# Designing an antibody Fv against an Actinomycetes reactive intermediate/imine deaminase

Target sequence: MISLETFGRTIAPPVNPYSHAARRGRILAVAGQVGIDPRTEEMVPGGADAQAERALLNMQAVLTEADASFEDVIMMRIYLADLADFAAVNKVYTQFFREPFPARTTVGVQLPGDLLVELDALAVLGV

Starting Fv, numbered sequentially along each chain: VH: QVQLVESGGGLVKPGGSLRLSCAASGFTFSEVYMNWVRQAPGKGLEWVGRINPKRRGYTTDHAAPVKGRFAISRDDSENTLYLQMNSLKTEDTAVYYCTTVVVTPEGGTYIEHYVWGQGTMVTVSS VL: DIQMTQSPSSLSASVGDRVTITCRAGQSVLYSLNWYQQKPGKAPKLLIYAADDLQSGVPSRFSGSGSGTDFTLTISSLQREDFATYYCQQTASLWSFGGGTKVEIK

Predicted starting complex, target first:
Amino acid sequence: MISLETFGRTIAPPVNPYSHAARRGRILAVAGQVGIDPRTEEMVPGGADAQAERALLNMQAVLTEADASFEDVIMMRIYLADLADFAAVNKVYTQFFREPFPARTTVGVQLPGDLLVELDALAVLGV
Amino acid sequence: QVQLVESGGGLVKPGGSLRLSCAASGFTFSEVYMNWVRQAPGKGLEWVGRINPKRRGYTTDHAAPVKGRFAISRDDSENTLYLQMNSLKTEDTAVYYCTTVVVTPEGGTYIEHYVWGQGTMVTVSS
Amino acid sequence: DIQMTQSPSSLSASVGDRVTITCRAGQSVLYSLNWYQQKPGKAPKLLIYAADDLQSGVPSRFSGSGSGTDFTLTISSLQREDFATYYCQQTASLWSFGGGTKVEIK
Repeated sequence: MISLETFGRTIAPPVNPYSHAARRGRILAVAGQVGIDPRTEEMVPGGADAQAERALLNMQAVLTEADASFEDVIMMRIYLADLADFAAVNKVYTQFFREPFPARTTVGVQLPGDLLVELDALAVLGV
Repeated sequence: QVQLVESGGGLVKPGGSLRLSCAASGFTFSEVYMNWVRQAPGKGLEWVGRINPKRRGYTTDHAAPVKGRFAISRDDSENTLYLQMNSLKTEDTAVYYCTTVVVTPEGGTYIEHYVWGQGTMVTVSS
Repeated sequence: DIQMTQSPSSLSASVGDRVTITCRAGQSVLYSLNWYQQKPGKAPKLLIYAADDLQSGVPSRFSGSGSGTDFTLTISSLQREDFATYYCQQTASLWSFGGGTKVEIK
């Protein structure tokens, strides 16, 4: 069995039983990222697009820690507190991804507190 | 057909109260946040407040000029939004609109539809 | 609340003119900026959402541009039916509107 390697040292440690990212072999899973600034530990001001931008910057940091990038991502999942935020979040998303795009699912869900967006990713790494 | 219809406007004296209603149809009312927006005669659009859906705890937000005087509520079983206006002032004279964003899945994406009612007039004068 | 400053407050133009209306947000709203058209006695009508996306059924002479704090609505060739008041709106947080721009056709 290939050992499980974990990541997320550059953002606040989880208070619950999960890692910010985990890899086994070439498969890297990134846990849901949210619009909390890791330096202040506070939700960024603004709306869903501001939270999405921060969440994607947090994801970028975790991917970089694992020697990966958004180019290695094959699946993105976007969770919105309100689907009325789709167009604004989608506009921010295009600042982090280029063709060819990874697979993606976007759904409306209940998110805790003041969270408006959460994203997770699945990546496949090169050798 | 997606529709919002306001009612309950009228003439009221300063210090009085009035309750506006907004009847919704053609979409799942319980899933959307709802806004009130007003427009004084000859003036611009002014956001009044918002109420979130049940999944967001029915929380409300109000613009500073109306905070503490206006209250927003909804009845999801009747597809109706309300605005309770108390301690009315002459500067509250306006057309009041209810408005929302309805999202539909279309062609593998989501389309946002900004829906407005036709408005109801509130006149506050001595 | 995010203050929206819209200019000019009014303008006059001839049919066929290129018209430009600007909107400045007091803090970044990223792309969460809409443009509305309103004719007398009517509810506002959405033209542009997410800064530059044209709403279905809106003529292609309307376009939006900008991000962050500075946004522009452009009408490339003004038509008689474009006589109206135009409003920007931010949706990044609790809504707020610009003061409006009245477009009068000579």

All structures and binding outcomes here are computational predictions, not measurements.

## Trial 1: VH R55G/VL Y31I

VH Arg55 forms a salt bridge with target Asp82 and a hydrogen bond to the Ala81 backbone. VL Tyr31 rests against target Lys91, Val92 and Gln95. What is the expected binding outcome of replacing them with glycine and isoleucine?

Prediction: Probably greatly diminished binding. The Fv has no reliable placement on the target. Losing the charge, the ring or both could be responsible.

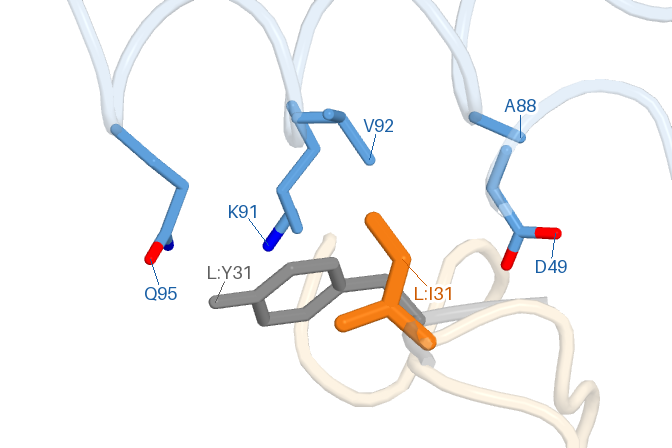
VL Y31I near target Lys91, Val92 and Gln95, with the old side chain gray, the new one orange and target residues blue. These views use one predicted model apiece and draw its polar contacts as dashes; a bond that most other predictions lack is treated as absent in the text.

## Trial 2: VH T109R/E112D

VH Thr109 grazes target Phe86, while VH Glu112 contacts target Ala84 and hydrogen-bonds to the Phe86 and Ala87 backbone. Arginine and aspartate here: keep or toss?

Prediction: Toss; modelled binding worsens. VH Arg109 adds no real contact, and the shorter VH Asp112 keeps only target Ala84. VH Arg55 also loses its salt bridge, so the harm may extend beyond this loop.

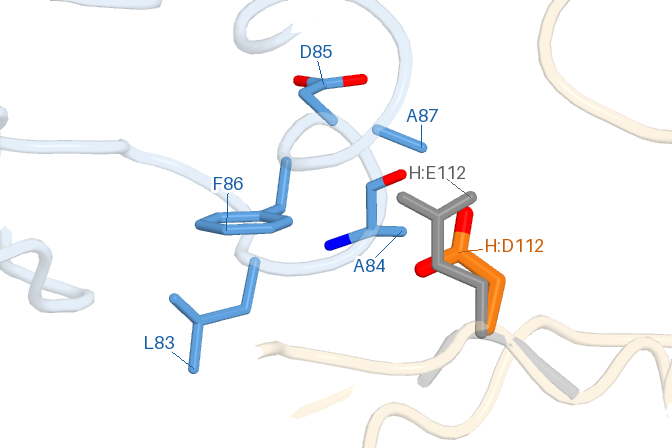
VH E112D beside target Ala84, Phe86 and Ala87.

## Trial 3: VH P53K/VL S32E

VH Pro53 has no lasting contact, and VL Ser32 hydrogen-bonds to target Asp49. How does a variant with lysine and glutamate stack up against the starting design?

Prediction: Ahead of it, and both replacements carry forward. VH Lys53 takes over target Ala81 and Asp82 from VH Arg55, and VH Arg56 now bonds to the backbone of target Leu111 and Leu115.

VL Glu32 lies against target Gly47, Asp49 and Ala88, bonding to the Ala48 and Asp49 backbone. Backbone NH groups suit a carboxylate, which may offset repulsion from target Asp49 and Asp85. Either replacement could account for the gain.

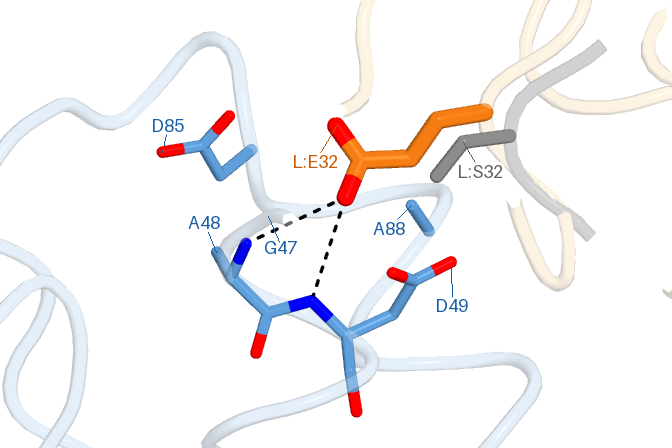
VL S32E among target Gly47, Ala48, Asp49, Asp85 and Ala88.

## Trial 4: VH Y33Q/R55T

VH Tyr33 leans on target Asp82, and VH Arg55 now lies against target Gln110. What should glutamine and threonine do to binding?

Prediction: Probably improve it, making this the best design so far. VH Gln33 hydrogen-bonds to target Asp82, VH Thr55 retains Gln110, and VH Arg56 settles against Ala81. With the lysine supplying the salt bridge, the old arginine is plausibly dispensable.

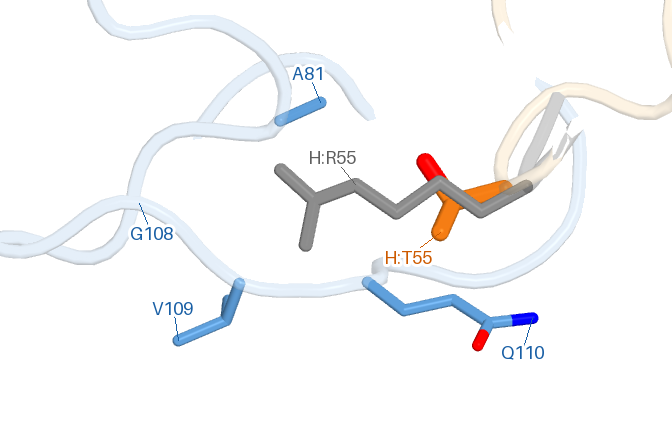
VH R55T near target Ala81 and Gln110.

## Trial 5: VL E32V/Y49S

VL Glu32 bonds to the backbone of target Ala48 and Asp49, and framework residue VL Tyr49 covers target Ala87. Valine and serine: keep or toss?

Prediction: Toss; computed binding worsens sharply. VL Val32 touches target Asp49 and Ala88 but lacks the hydrogen bonds. Neither VL Ser49 nor its neighbor VL Ala50 holds target Ala87. Relieving charge repulsion apparently cannot repay these losses.

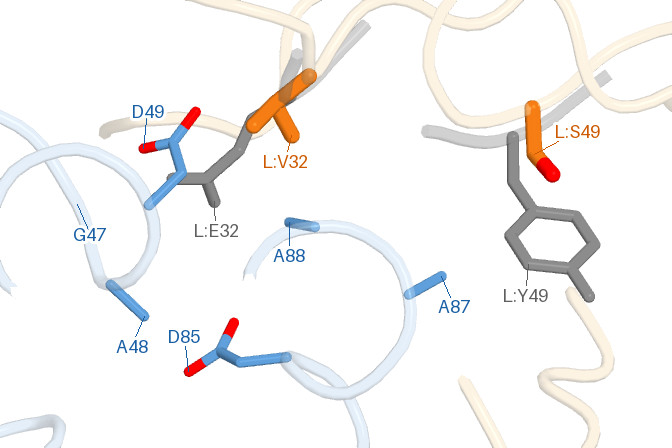
VL E32V/Y49S with target Ala48, Asp49, Ala87 and Ala88.

## Trial 6: VH E31D/Y110F

VH Glu31 has no persistent contact. VH Tyr110 sits against target Leu83, Phe86 and Thr106, bonding to the Thr106 backbone. How does a variant with aspartate and phenylalanine compare with the best design so far?

Prediction: Roughly level, so it is not carried forward. VH Asp31 stays out of contact, and VH Phe110 preserves the packing without the hydrogen bond. The ring seems to matter more than the hydroxyl.

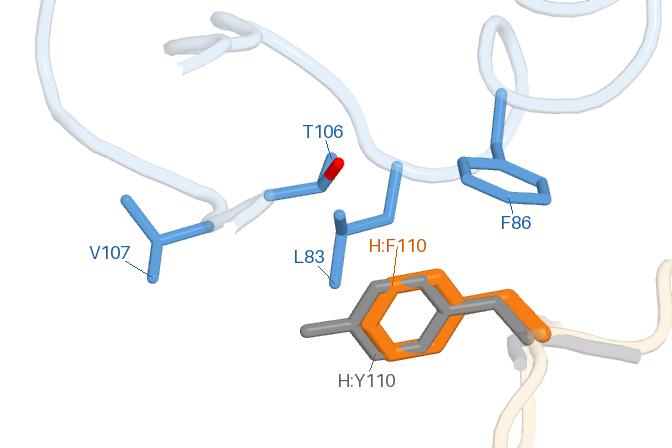
VH Y110F against target Leu83, Phe86 and Thr106.

## Trial 7: VH T55V/Y110V

VH Thr55 contacts target Gln110, and VH Tyr110 spans target Leu83, Phe86 and Thr106. What binding outcome is expected with valine at both positions?

Prediction: Probably diminished binding. VH Val55 only brushes target Gln110, and VH Val110 reaches Phe86 alone. Valine is likely too small for the patch the ring covers, though either replacement may contribute.

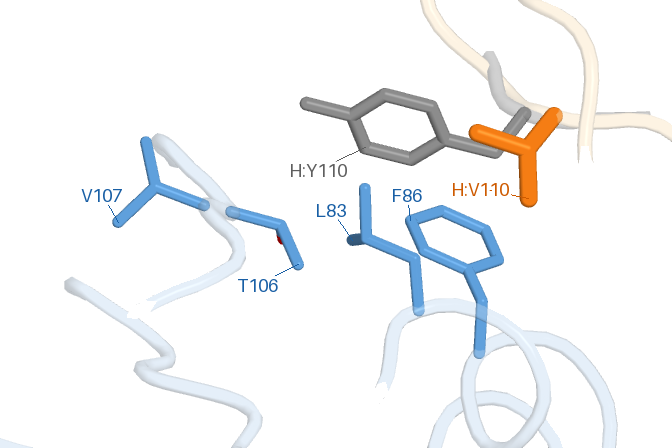
VH Y110V near target Leu83, Phe86 and Thr106.

## Trial 8: VH V103I/VL V29Y

VH Val103 nestles against target Leu83 and Ala84, while VL Val29 skims target Asp49. Enlarging them to isoleucine and tyrosine: keep or toss?

Prediction: Toss; modelled binding is much worse. VH Ile103 keeps the same partners, VL Tyr29 finds none, and VL Glu32 slips off target Gly47. These modest changes do not explain so large a drop.

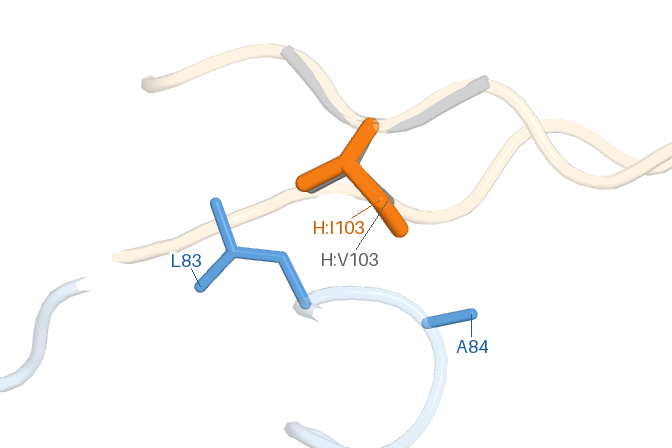
VH V103I beside target Leu83 and Ala84.

## Trial 9: VL A50Y/D53L

VL Ala50 touches target Ala87, and VL Asp53 forms a salt bridge with target Lys91. Where does a variant with tyrosine and leucine stand against the best design so far?

Prediction: Far behind it. VL Tyr50 contacts target Ala87 and Ala88 and bonds to the Ala84 backbone, but VL Leu53 cannot pair with Lys91. VL Tyr31 and Glu32 also lose contacts, suggesting that the added bulk may displace their loop.

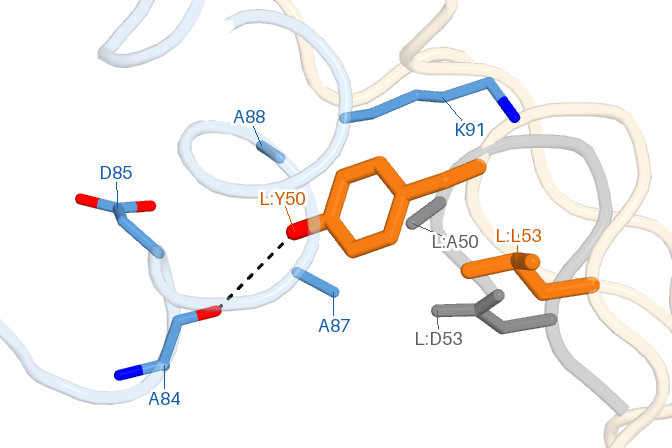
VL A50Y/D53L with target Ala84, Ala87, Ala88 and Lys91.

## Trial 10: VH V103P/Y110R

VH Val103 and Tyr110 together cover target Leu83, Ala84, Phe86 and Thr106. What is the expected effect of proline and arginine?

Prediction: Probably much weaker binding. VH Pro103 retains only target Leu83, and VH Arg110 leaves the patch to graze Asn90. VH Glu106 moves onto target Phe86, while VH Thr55 and Arg56 lose contacts. A charged side chain probably suits this largely nonpolar surface poorly.

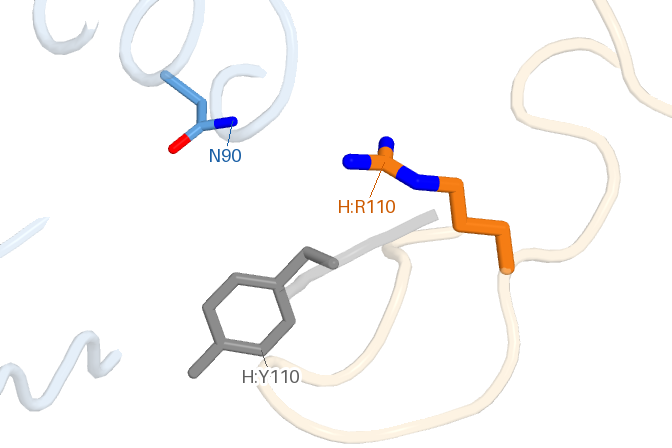
VH Y110R near target Asn90, with the old binder laid onto the new pose.

## Trial 11: VH E112P/VL E32Y

VH Glu112 contacts target Ala84 and bonds to the Ala87 backbone. VL Glu32 bonds to the backbone of target Ala48 and Asp49. Proline and tyrosine: keep or toss?

Prediction: Toss; computed binding falls steeply. VH Pro112 scarcely reaches target Ala84, and VH Tyr110 loses Thr106. VL Tyr32 packs broadly and bonds to target Asp85, but gives up the backbone bonds, a plausible cost that this pair cannot isolate.

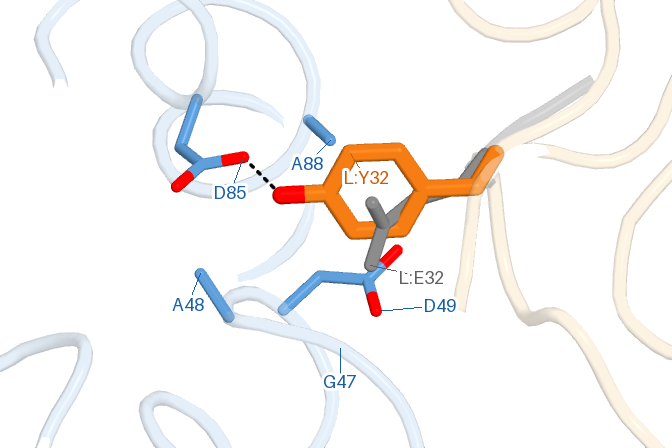
VL E32Y among target Gly47, Ala48, Asp49, Asp85 and Ala88.

## Trial 12: VH Y110F/E112P

VH Tyr110 and Glu112 bond to the backbone of target Thr106 and Ala87, respectively, and pack against the helix around Ala84. How does a variant with phenylalanine and proline stack up against the best design so far?

Prediction: Ahead of it, and both replacements carry forward. The hydrogen bonds go, but VH Phe110 holds target Leu83 and Phe86, VH Pro112 holds Ala84, and VL Tyr31 gains Ala88.

Proline may stiffen the loop or remove an unhelpful charge near target Asp85. Its acceptance here points toward VL Tyr32 as the trouble in trial 11.

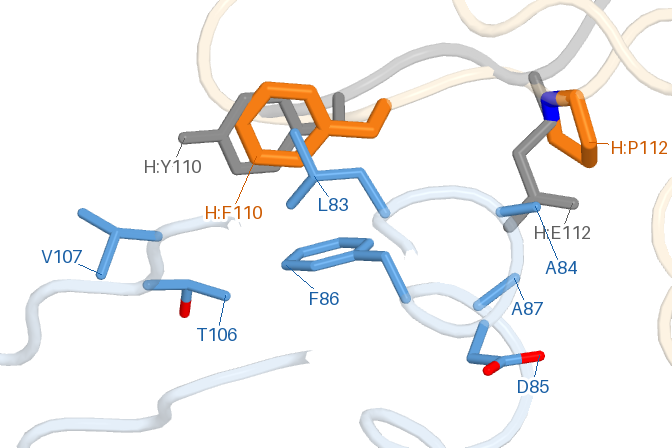
VH Y110F/E112P with target Leu83, Ala84, Phe86 and Ala87.

## Trial 13: VL E32Y/D53N

VL Glu32 engages the backbone of target Ala48 and Asp49, and VL Asp53 pairs with target Lys91. What should tyrosine and asparagine do to binding?

Prediction: Probably diminish it greatly. No dependable bound arrangement emerges. Asparagine keeps aspartate's shape but not its charge, so the variant plausibly weakens the hold at both sites.

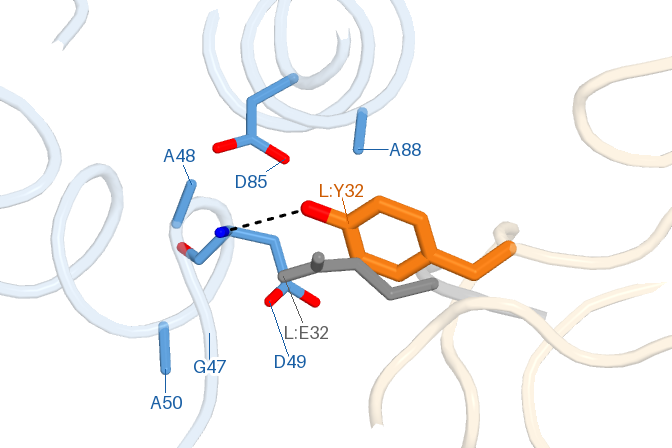
VL E32Y near target Ala48, Asp49 and Asp85.

## Trial 14: VL L30V/D53Y

VL Leu30 lies across target Asp49, Ala50 and Glu53, while VL Asp53 has its salt bridge to target Lys91. Valine and tyrosine: keep or toss?

Prediction: Toss; modelled binding worsens greatly. The shorter VL Val30 misses target Glu53, and VL Tyr53 merely leans on Lys91. Packing against this lysine seems a poor substitute for charge pairing, although the valine may share the blame.

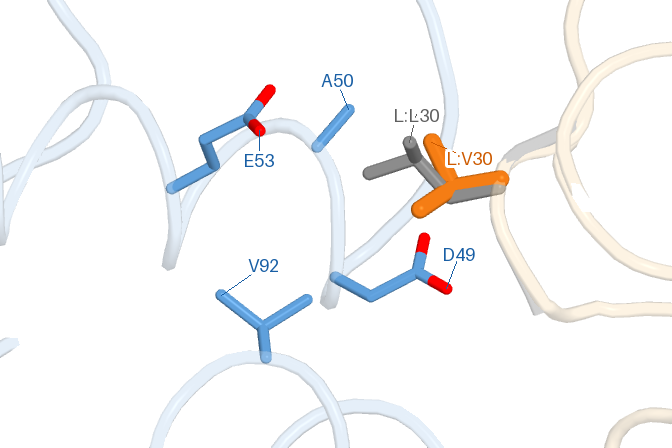
VL L30V beside target Asp49, Ala50 and Glu53.

## Trial 15: VL L30F/Y31R

VL Leu30 contacts target Asp49, Ala50 and Glu53. VL Tyr31 packs against target Ala88, Lys91 and Val92, with a backbone hydrogen bond to Asp49. How does a variant with phenylalanine and arginine compare with the best design so far?

Prediction: Far behind it, with no trustworthy docking. Phenylalanine may be too bulky, and arginine would bring positive charge toward target Lys91, but there are no contacts to check either idea against.

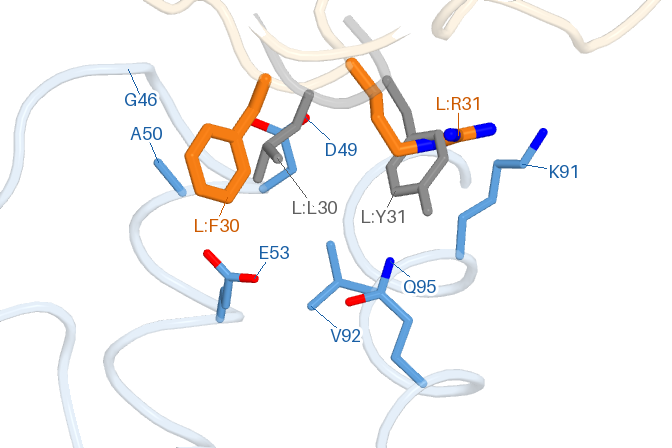
VL L30F/Y31R near target Asp49, Glu53, Lys91 and Val92.

## Trial 16: VH K53P/VL E32K

VH Lys53 engages target Ala81 and Asp82. VL Glu32 bonds to the target backbone close to the like charges of Asp49 and Asp85. What is the expected binding outcome of proline and lysine?

Prediction: Probably diminished binding. VL Lys32 gains a salt bridge to target Asp85 but loses the backbone bonds, and VH Pro53 makes no lasting contact. The new charge pair apparently does not cover the combined losses.

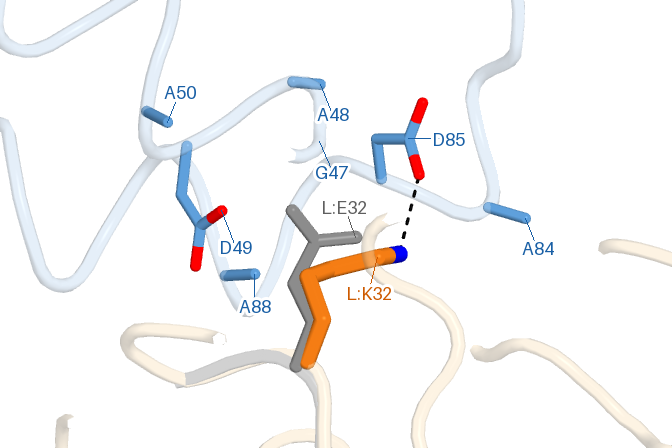
VL E32K near target Ala48, Asp49 and Asp85.

## Trial 17: VL L30H/A50E

VL Leu30 rests on target Asp49, Ala50 and Glu53, and VL Ala50 on target Ala87. Histidine and glutamate: keep or toss?

Prediction: Toss; computed binding is far worse. VL His30 bonds to target Glu53, and VL Glu50 reaches Ala88 and Lys91. However, VH Phe110 loses target Leu83, and VL Tyr31 loses Ala88 and Val92. The new polar contacts may come at the expense of nonpolar packing.

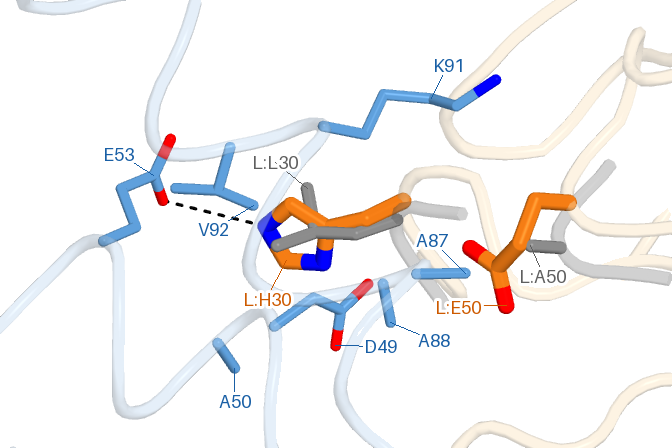
VL L30H/A50E with target Glu53, Ala87, Ala88 and Lys91.

## The final design

The best design overall comes from trial 12 and carries VH Y33Q/P53K/R55T/Y110F/E112P and VL S32E. It is predicted to bind far better than the start, with a confidently modelled interface.

Final sequence: VH: QVQLVESGGGLVKPGGSLRLSCAASGFTFSEVQMNWVRQAPGKGLEWVGRINKKTRGYTTDHAAPVKGRFAISRDDSENTLYLQMNSLKTEDTAVYYCTTVVVTPEGGTFIPHYVWGQGTMVTVSS VL: DIQMTQSPSSLSASVGDRVTITCRAGQSVLYELNWYQQKPGKAPKLLIYAADDLQSGVPSRFSGSGSGTDFTLTISSLQREDFATYYCQQTASLWSFGGGTKVEIK

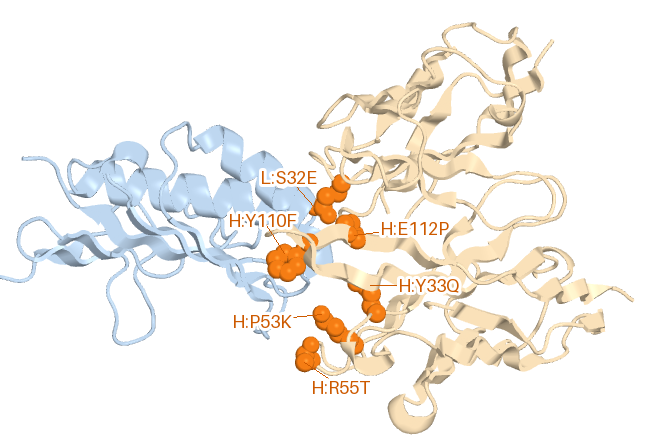
The whole final complex, with the target pale blue, the binder pale orange and side chains that differ from the start as orange spheres.

## What this target wants from a binder

Every trial pairs replacements, so preferences at single positions are inferences. On target Leu83, Ala84 and Phe86, the predictions favor nonpolar cover: valines at VH 101 and 103, an aromatic ring at VH 110 and, alongside phenylalanine there, proline at VH 112. Nearby, they favor VH Lys53 for target Asp82, VH Thr55 for Gln110, and VH Arg56 for the backbone of Leu111, Gly113 and Leu115.

In VL, they favor Glu32 against the backbone of target Ala48 and Asp49, despite the neighboring acids, and Asp52 and Asp53 opposite target Lys91. VL Leu30 and Tyr31 supply packing on the target's helices, VL Tyr49 and Ala50 cover target Ala87, and VL Ala92 bonds backbone to backbone with target Gly47.

The predictions argue against small or charged residues at VH 110, neutral ones at VL 53, larger ones at VL 50, and replacing VL Leu30, Tyr31 or Glu32. A new hydrogen bond or salt bridge is a poor bargain when established contacts are lost with it.